Client: What kind of surface does this minibinder cover? The target is DpdK, a phospholipase D-like domain-containing protein from Escherichia coli.

Target sequence, possibly a single domain: MFGQQSLSVQFSGLILYPELIWLISPWMSDFDVIDNRGGQWSFLDPSWGARMISFQELLATAVNNGCPLRIVTRKDTHSVVFIERLLMRLSPDHDMQYLYHENLHAKGLL

Starting binder, 84 residues: SEAELKRRRDILTVGIAVVIVFRKARDGPKDFSEEDVDAFYSNLSPEIKEKFSKVDLKSLIERVKNGKDTIAEARLKVLKKLLN

The two are predicted to dock like this:
Amino acid sequence: MFGQQSLSVQFSGLILYPELIWLISPWMSDFDVIDNRGGQWSFLDPSWGARMISFQELLATAVNNGCPLRIVTRKDTHSVVFIERLLMRLSPDHDMQYLYHENLHAKGLL
Amino acid sequence: SEAELKRRRDILTVGIAVVIVFRKARDGPKDFSEEDVDAFYSNLSPEIKEKFSKVDLKSLIERVKNGKDTIAEARLKVLKKLLN
Repeated sequence: MFGQQSLSVQFSGLILYPELIWLISPWMSDFDVIDNRGGQWSFLDPSWGARMISFQELLATAVNNGCPLRIVTRKDTHSVVFIERLLMRLSPDHDMQYLYHENLHAKGLL
Repeated sequence: SEAELKRRRDILTVGIAVVIVFRKARDGPKDFSEEDVDAFYSNLSPEIKEKFSKVDLKSLIERVKNGKDTIAEARLKVLKKLLN
């Protein structure tokens, strides 16, 4: 249930701002998005293993291939961990920025 | 619903993945081939394939490679088809 709500929130930023990846959500978590257990998606990123590929891994591949990423979220435990782990996946010259907004409301999530 | 969340996840996934395809086709290693484009398309769900054809994908790739569209413009065209 909670992962499904997080998934809905994370979608809105991408759809509204197609020139960038925008993620606007009061909290974030990682989740699997690509079934690569057969290796059928490995041409997108040869470093992907024969396993489920997470949202963070897909984002990192896109950003490392030059796609700008912008994140606006609340400073809660899940979002801080999400951003810290995502940053560890990014190249030194990545174009990723984030902002913690303390009053971000969940009304656009429903 | 579970079906709607899956649809949203698939659109999100394709919207991000197609940027990788466009950048690899324009700027990437020379071994990124038409076979890789065919494989990408074949892996898409039936729901995505109904809204977005392989001909559409290959046309957008050619436009990006020839400088007629930016990657952002091509991505927008993909998203417009997926959201209709």

Consultant: It covers a largely hydrophobic surface. The binder's first helix lies across target Phe11, Ile34, Leu58 and Ala62, its second meets target Trp41 and Phe43, and its fifth reaches the loop around target Pro18. All structures and outcomes here are computed, from evaluating predicted interfaces, rather than measured.

Client: How does the substitution Ile61Val, in the binder's fourth helix, fare?

Consultant: It is favored by the calculation and becomes the incumbent, the design that candidates build on and are compared with. Neither side chain steadily touches the target, so the effect is probably indirect. Binder Lys24 gains a hydrogen bond to the target's Leu44 backbone and binder Ala39 meets target Phe43, while binder Thr13 leaves target Leu58.

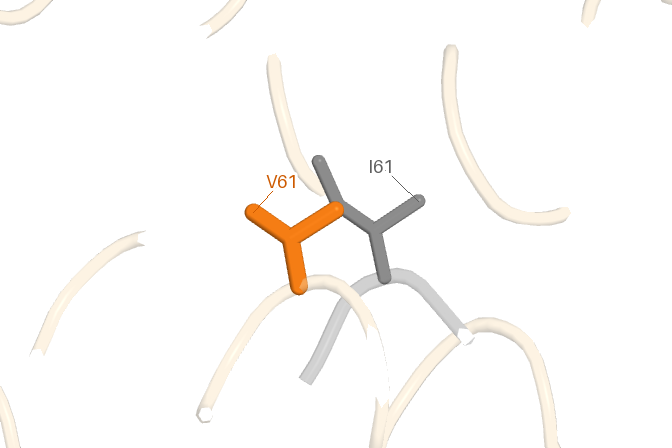
Ile61Val, with the old side chain gray and the new orange; target residues, blue in close-ups, are too distant to appear here. These views use one predicted model apiece and draw its polar contacts as dashes; a bond that most other predictions lack is treated as absent in the text.

Client: What about Leu44Phe, in a binder loop?

Consultant: The calculation disfavors it. Both side chains only graze target Trp41, so the ring adds no evident packing, and binder Lys24 loses its hydrogen bond.

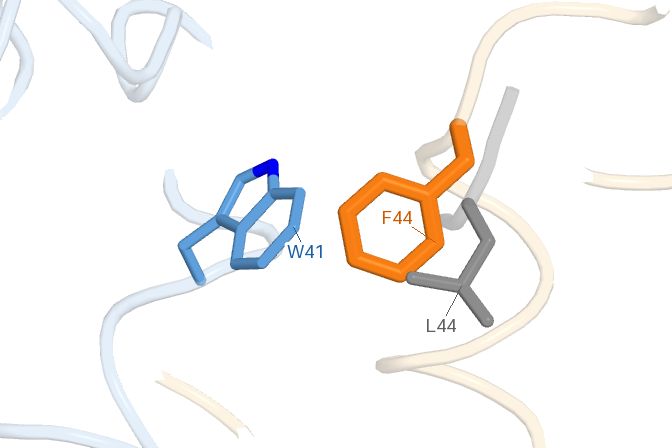
Binder Leu44Phe beside target Trp41.

Client: And Lys24Leu, in the first helix?

Consultant: That is strongly disfavored. Lysine rests against target Leu44 and hydrogen-bonds to its backbone, whereas leucine has no side-chain donor and meets target Phe43 instead. Binder Ala39 loses Phe43, and binder Arg23 shifts its backbone bond from target Gly66 to Asn65, so the cost may extend beyond one residue.

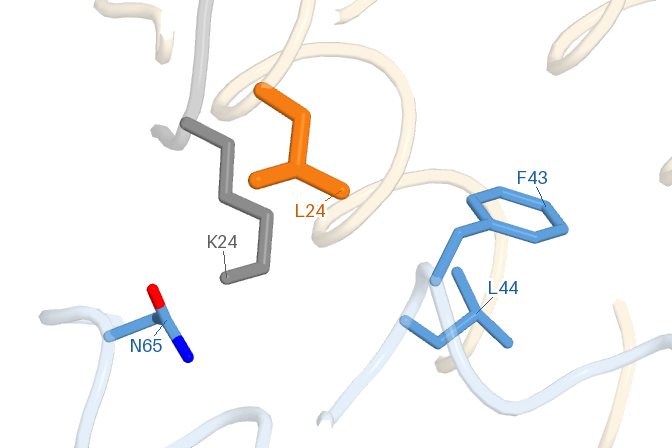
Lys24Leu with target Phe43, Leu44 and Asn65.

Client: What does Lys24Pro do?

Consultant: It too is strongly disfavored, and the binder cannot be placed reliably. Proline lacks both lysine's reach and the backbone NH that supports a helix, and either could matter.

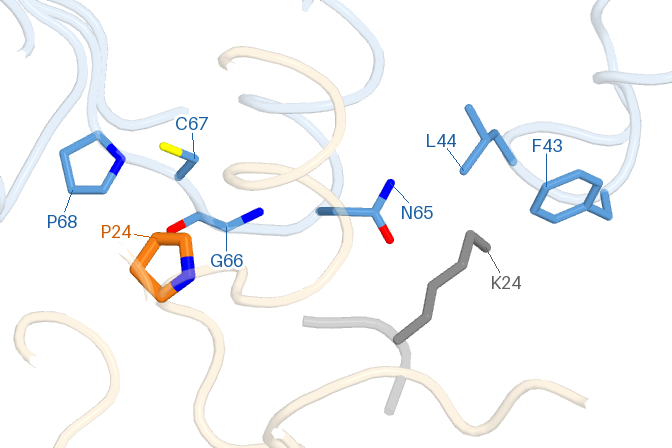
Lys24Pro laid onto the earlier design's pose, near target Phe43, Leu44 and Asn65.

Client: How about Arg8Lys, earlier in that helix?

Consultant: The calculation is about indifferent, so arginine stays. In the incumbent it has no stable target partner, and lysine merely brushes target Phe11 while keeping the positive charge. Binder Arg75 stops packing against target Pro18 at no apparent cost.

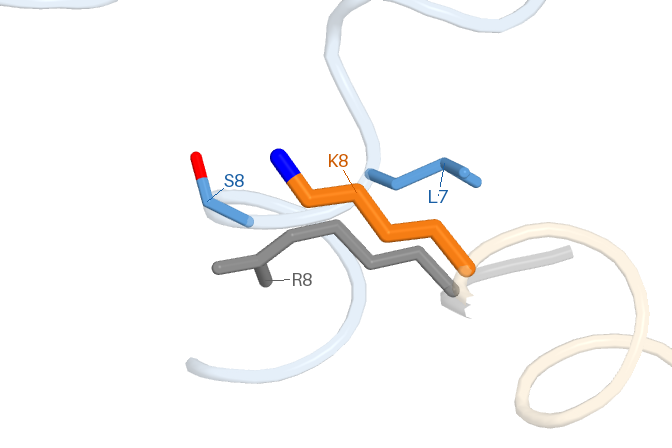
Arg8Lys with target Leu7 and Ser8.

Client: What happens with Ala39Gly, in the second helix?

Consultant: This candidate is disfavored. Glycine removes the methyl group that sits against target Phe43 and may also loosen the helix. Contacts shift elsewhere too, including loss of binder Lys24's hydrogen bond.

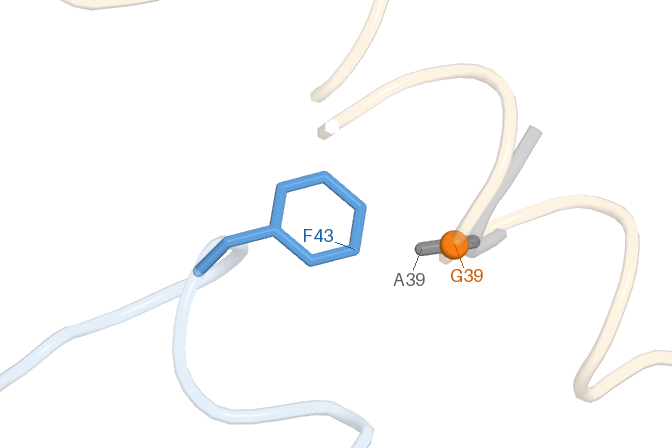
Ala39Gly beside target Phe43.

Client: And Ile20Thr, in the first helix?

Consultant: It is disfavored by a wide margin. Isoleucine nestles among target Leu44, Thr61 and Ala62, while threonine yields no trustworthy arrangement. A smaller, more polar side chain presumably fills that hydrophobic spot poorly.

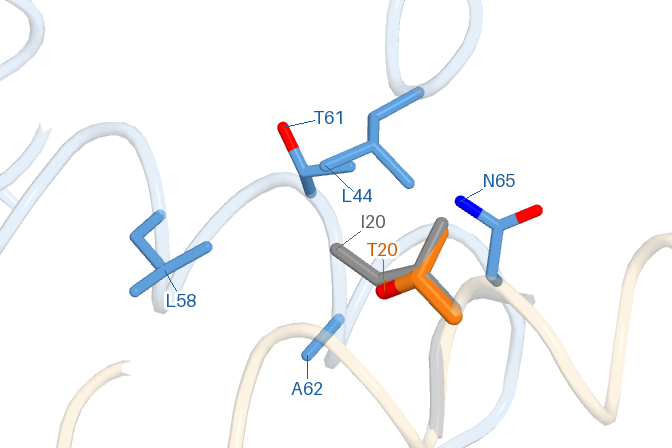
Ile20Thr among target Leu44, Thr61 and Ala62.

Client: What comes of Leu12Thr, two helical turns back?

Consultant: The calculation disfavors it. Leucine lies against target Phe55, which the shorter threonine scarcely reaches, suggesting a loss of hydrophobic packing.

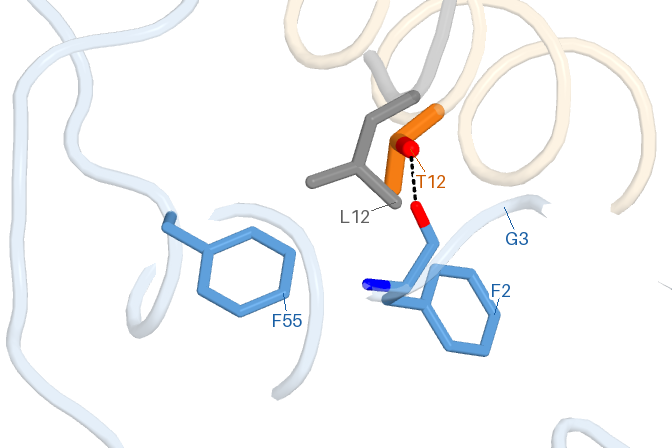
Leu12Thr near target Phe2, Gly3 and Phe55, with the old binder laid onto the new pose.

Client: How does Ile20Phe compare with the incumbent?

Consultant: It is heavily disfavored, with no dependable placement of the binder. The ring is probably too bulky for isoleucine's space between target Leu44, Thr61 and Ala62, so hydrophobicity alone seems insufficient.

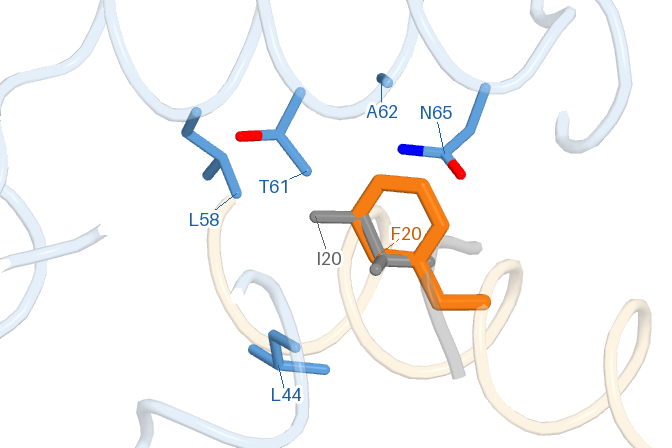
Ile20Phe with target Leu44, Thr61 and Ala62.

Client: And Leu12Asp?

Consultant: That is disfavored. Aspartate trades target Phe55 for Leu7 and Phe11, putting a charge against nonpolar groups, and binder Lys24's hydrogen bond disappears. As with threonine, the likely problem is a short, polar side chain on a greasy surface.

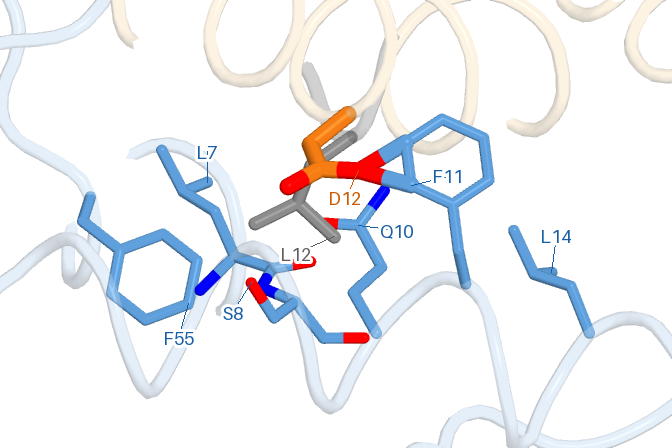
Leu12Asp with target Leu7, Phe11 and Phe55.

Client: What about Asn66Ser, in the fourth helix?

Consultant: It comes out roughly level and is not kept. Both residues are small and polar, and neither holds a contact with the target.

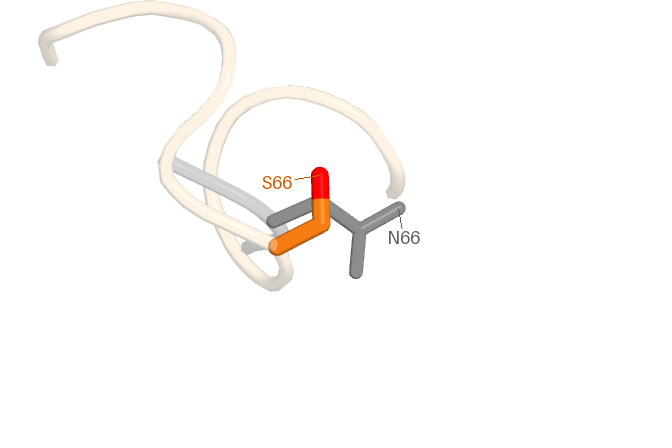
Asn66Ser, with no target residue near enough to draw.

Client: How does Asn43Met, in the second helix, fare?

Consultant: The calculation strongly disfavors it. Asparagine lies against target Gln40 and Trp41 and hydrogen-bonds to the Gln40 backbone. Methionine retains only Trp41, and binder Ala39 loses target Phe43. Nonpolar contact apparently cannot replace the amide.

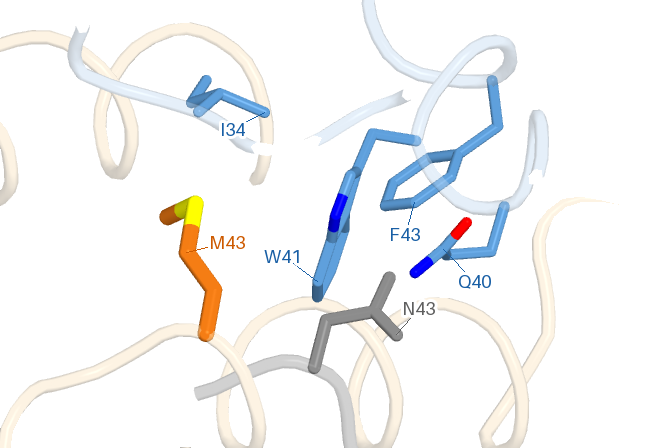
Asn43Met with target Gln40, Trp41 and Phe43.

Client: And Asn43Asp?

Consultant: It is also strongly disfavored, and the binding geometry is uncertain. Aspartate has nearly asparagine's shape but is charged and lacks its NH2. Together, the two substitutions suggest that the target's Gln40 backbone needs a hydrogen-bond donor.

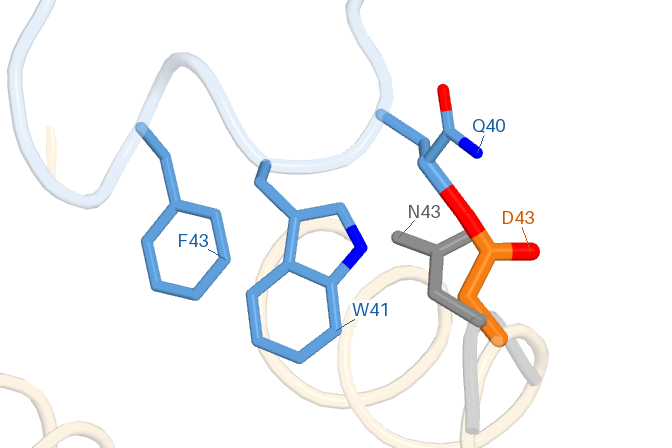
Asn43Asp beside target Gln40, Trp41 and Phe43.

Client: What does Thr13His do in the first helix?

Consultant: This one is sharply disfavored. Threonine fits against target Val33 and Ile34, while histidine leaves the complex without a reliable pose, perhaps because its ring crowds the site.

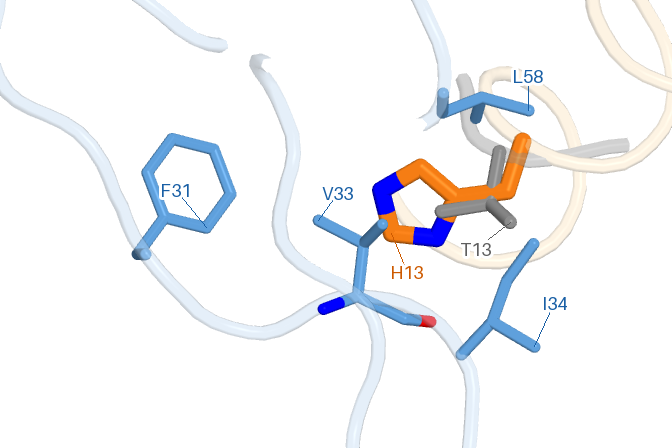
Thr13His with target Phe31, Val33, Ile34 and Leu58.

Client: And Thr13Ser?

Consultant: It is neither favored nor disfavored, so threonine remains. Serine keeps target Val33 and gives up Ile34. Staying small seems to matter more here than having threonine's methyl group.

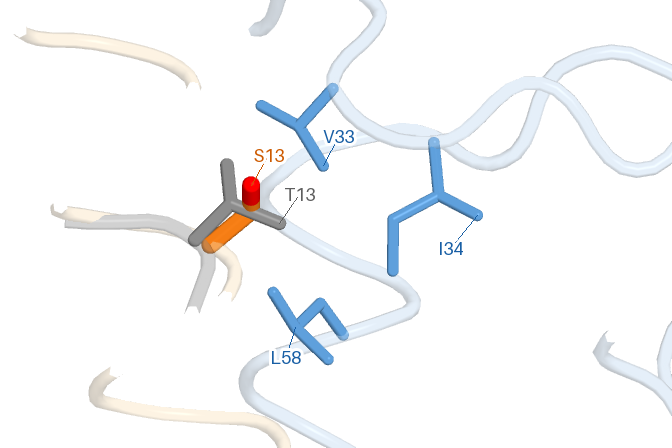
Thr13Ser with target Val33, Ile34 and Leu58.

Client: What is the outcome for Ile20Leu?

Consultant: It is strongly disfavored. Leucine still meets target Leu44, Thr61 and Ala62, but binder Val19 stops packing against target Cys67, binder Arg23 against target Gly66, and binder Lys24 loses its hydrogen bond. Moving the side chain's branch point may change how this whole stretch of helix sits.

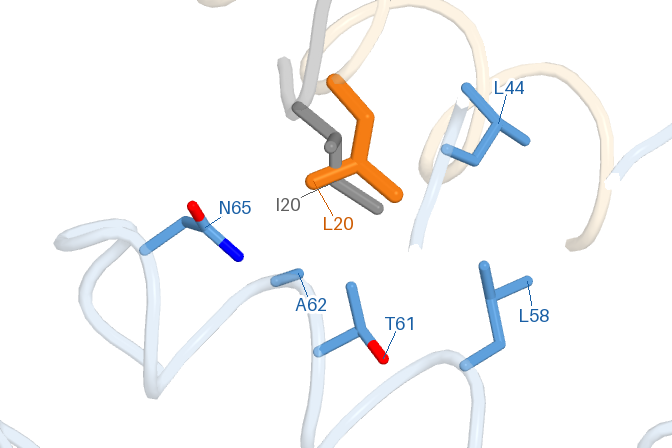
Ile20Leu among target Leu44, Thr61 and Ala62.

Client: How about Leu76Glu, in the fifth helix?

Consultant: The calculation favors it, and it joins Ile61Val in the incumbent. Leucine only skims target Pro18, whereas glutamate settles against it, plausibly using its methylene groups while its charge stays in water. Binder Thr13 loses target Val33 and binder Lys24 loses its hydrogen bond, so that bond alone cannot decide these outcomes.

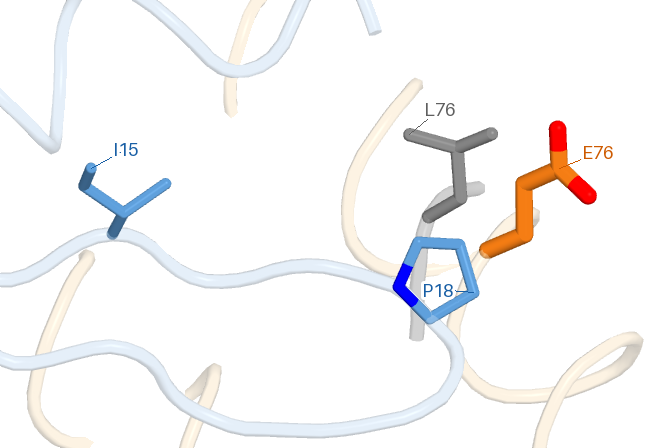
Leu76Glu with target Ile15 and Pro18.

Client: What happens with Arg8Leu?

Consultant: It is disfavored by a large margin. Arginine now just brushes target Gln10, while leucine packs against target Phe11 and binder Lys24 regains its bond, so the contacts do not explain the result. Since lysine is tolerated, a long, positively charged side chain may matter.

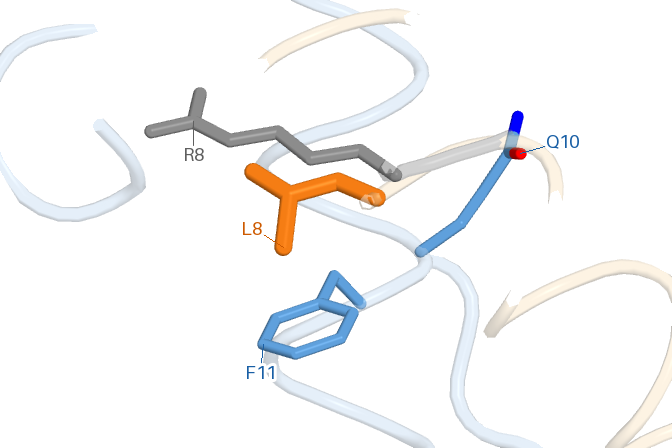
Arg8Leu with target Gln10 and Phe11.

Client: And Lys81Val, in the fifth helix?

Consultant: This candidate is favored and becomes the incumbent. Neither residue has a lasting target contact, but binder Leu5, Arg9 and Thr13 gain packing against target Ser8, Phe11 and Val33, respectively. That suggests an indirect adjustment of the first helix.

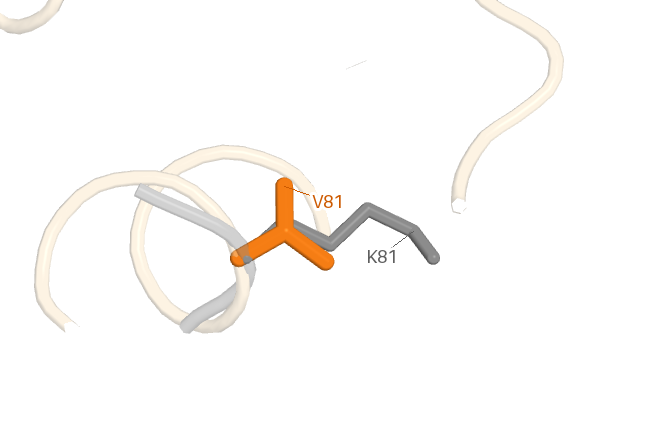
Lys81Val, with no target residue close enough to show.

Client: Which design is best overall?

Consultant: The one carrying Ile61Val, Leu76Glu and Lys81Val, which the calculation strongly favors over the start. Its interface is predicted with confidence.

Final sequence: SEAELKRRRDILTVGIAVVIVFRKARDGPKDFSEEDVDAFYSNLSPEIKEKFSKVDLKSLVERVKNGKDTIAEAREKVLKVLLN

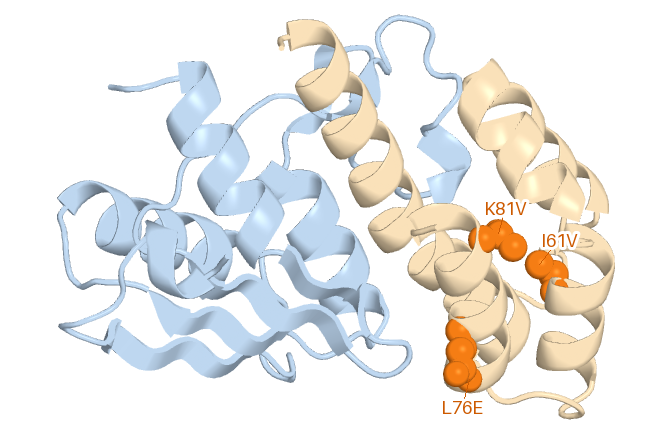
The final complex, with the target pale blue, the binder pale orange, and Ile61Val, Leu76Glu and Lys81Val as orange spheres.

Client: So what does this target want from a binder?

Consultant: The predictions favor a closely fitted first helix. That means isoleucine at binder position 20 against target Leu44, Thr61 and Ala62, a hydrophobic residue such as leucine at 12, and a small one at 13 beside target Val33. Flanking these, they favor arginine or lysine at 8 and lysine at 24. Binder Ile16, Arg23 and Phe40 also line the interface, though no candidate tests them.

In the second helix, they favor binder Ala39 against target Phe43 and binder Asn43 bonding to the target's Gln40 backbone. In the fifth, binder Glu76 suits target Pro18. Valines at binder positions 61 and 81 appear to help from outside the interface.

On the binder, the predictions argue against short polar residues at 12, bulk at 13, even modest reshaping at 20, leucine at 8 or 24, proline at 24, glycine at 39, loss of the amide at 43, and phenylalanine at 44.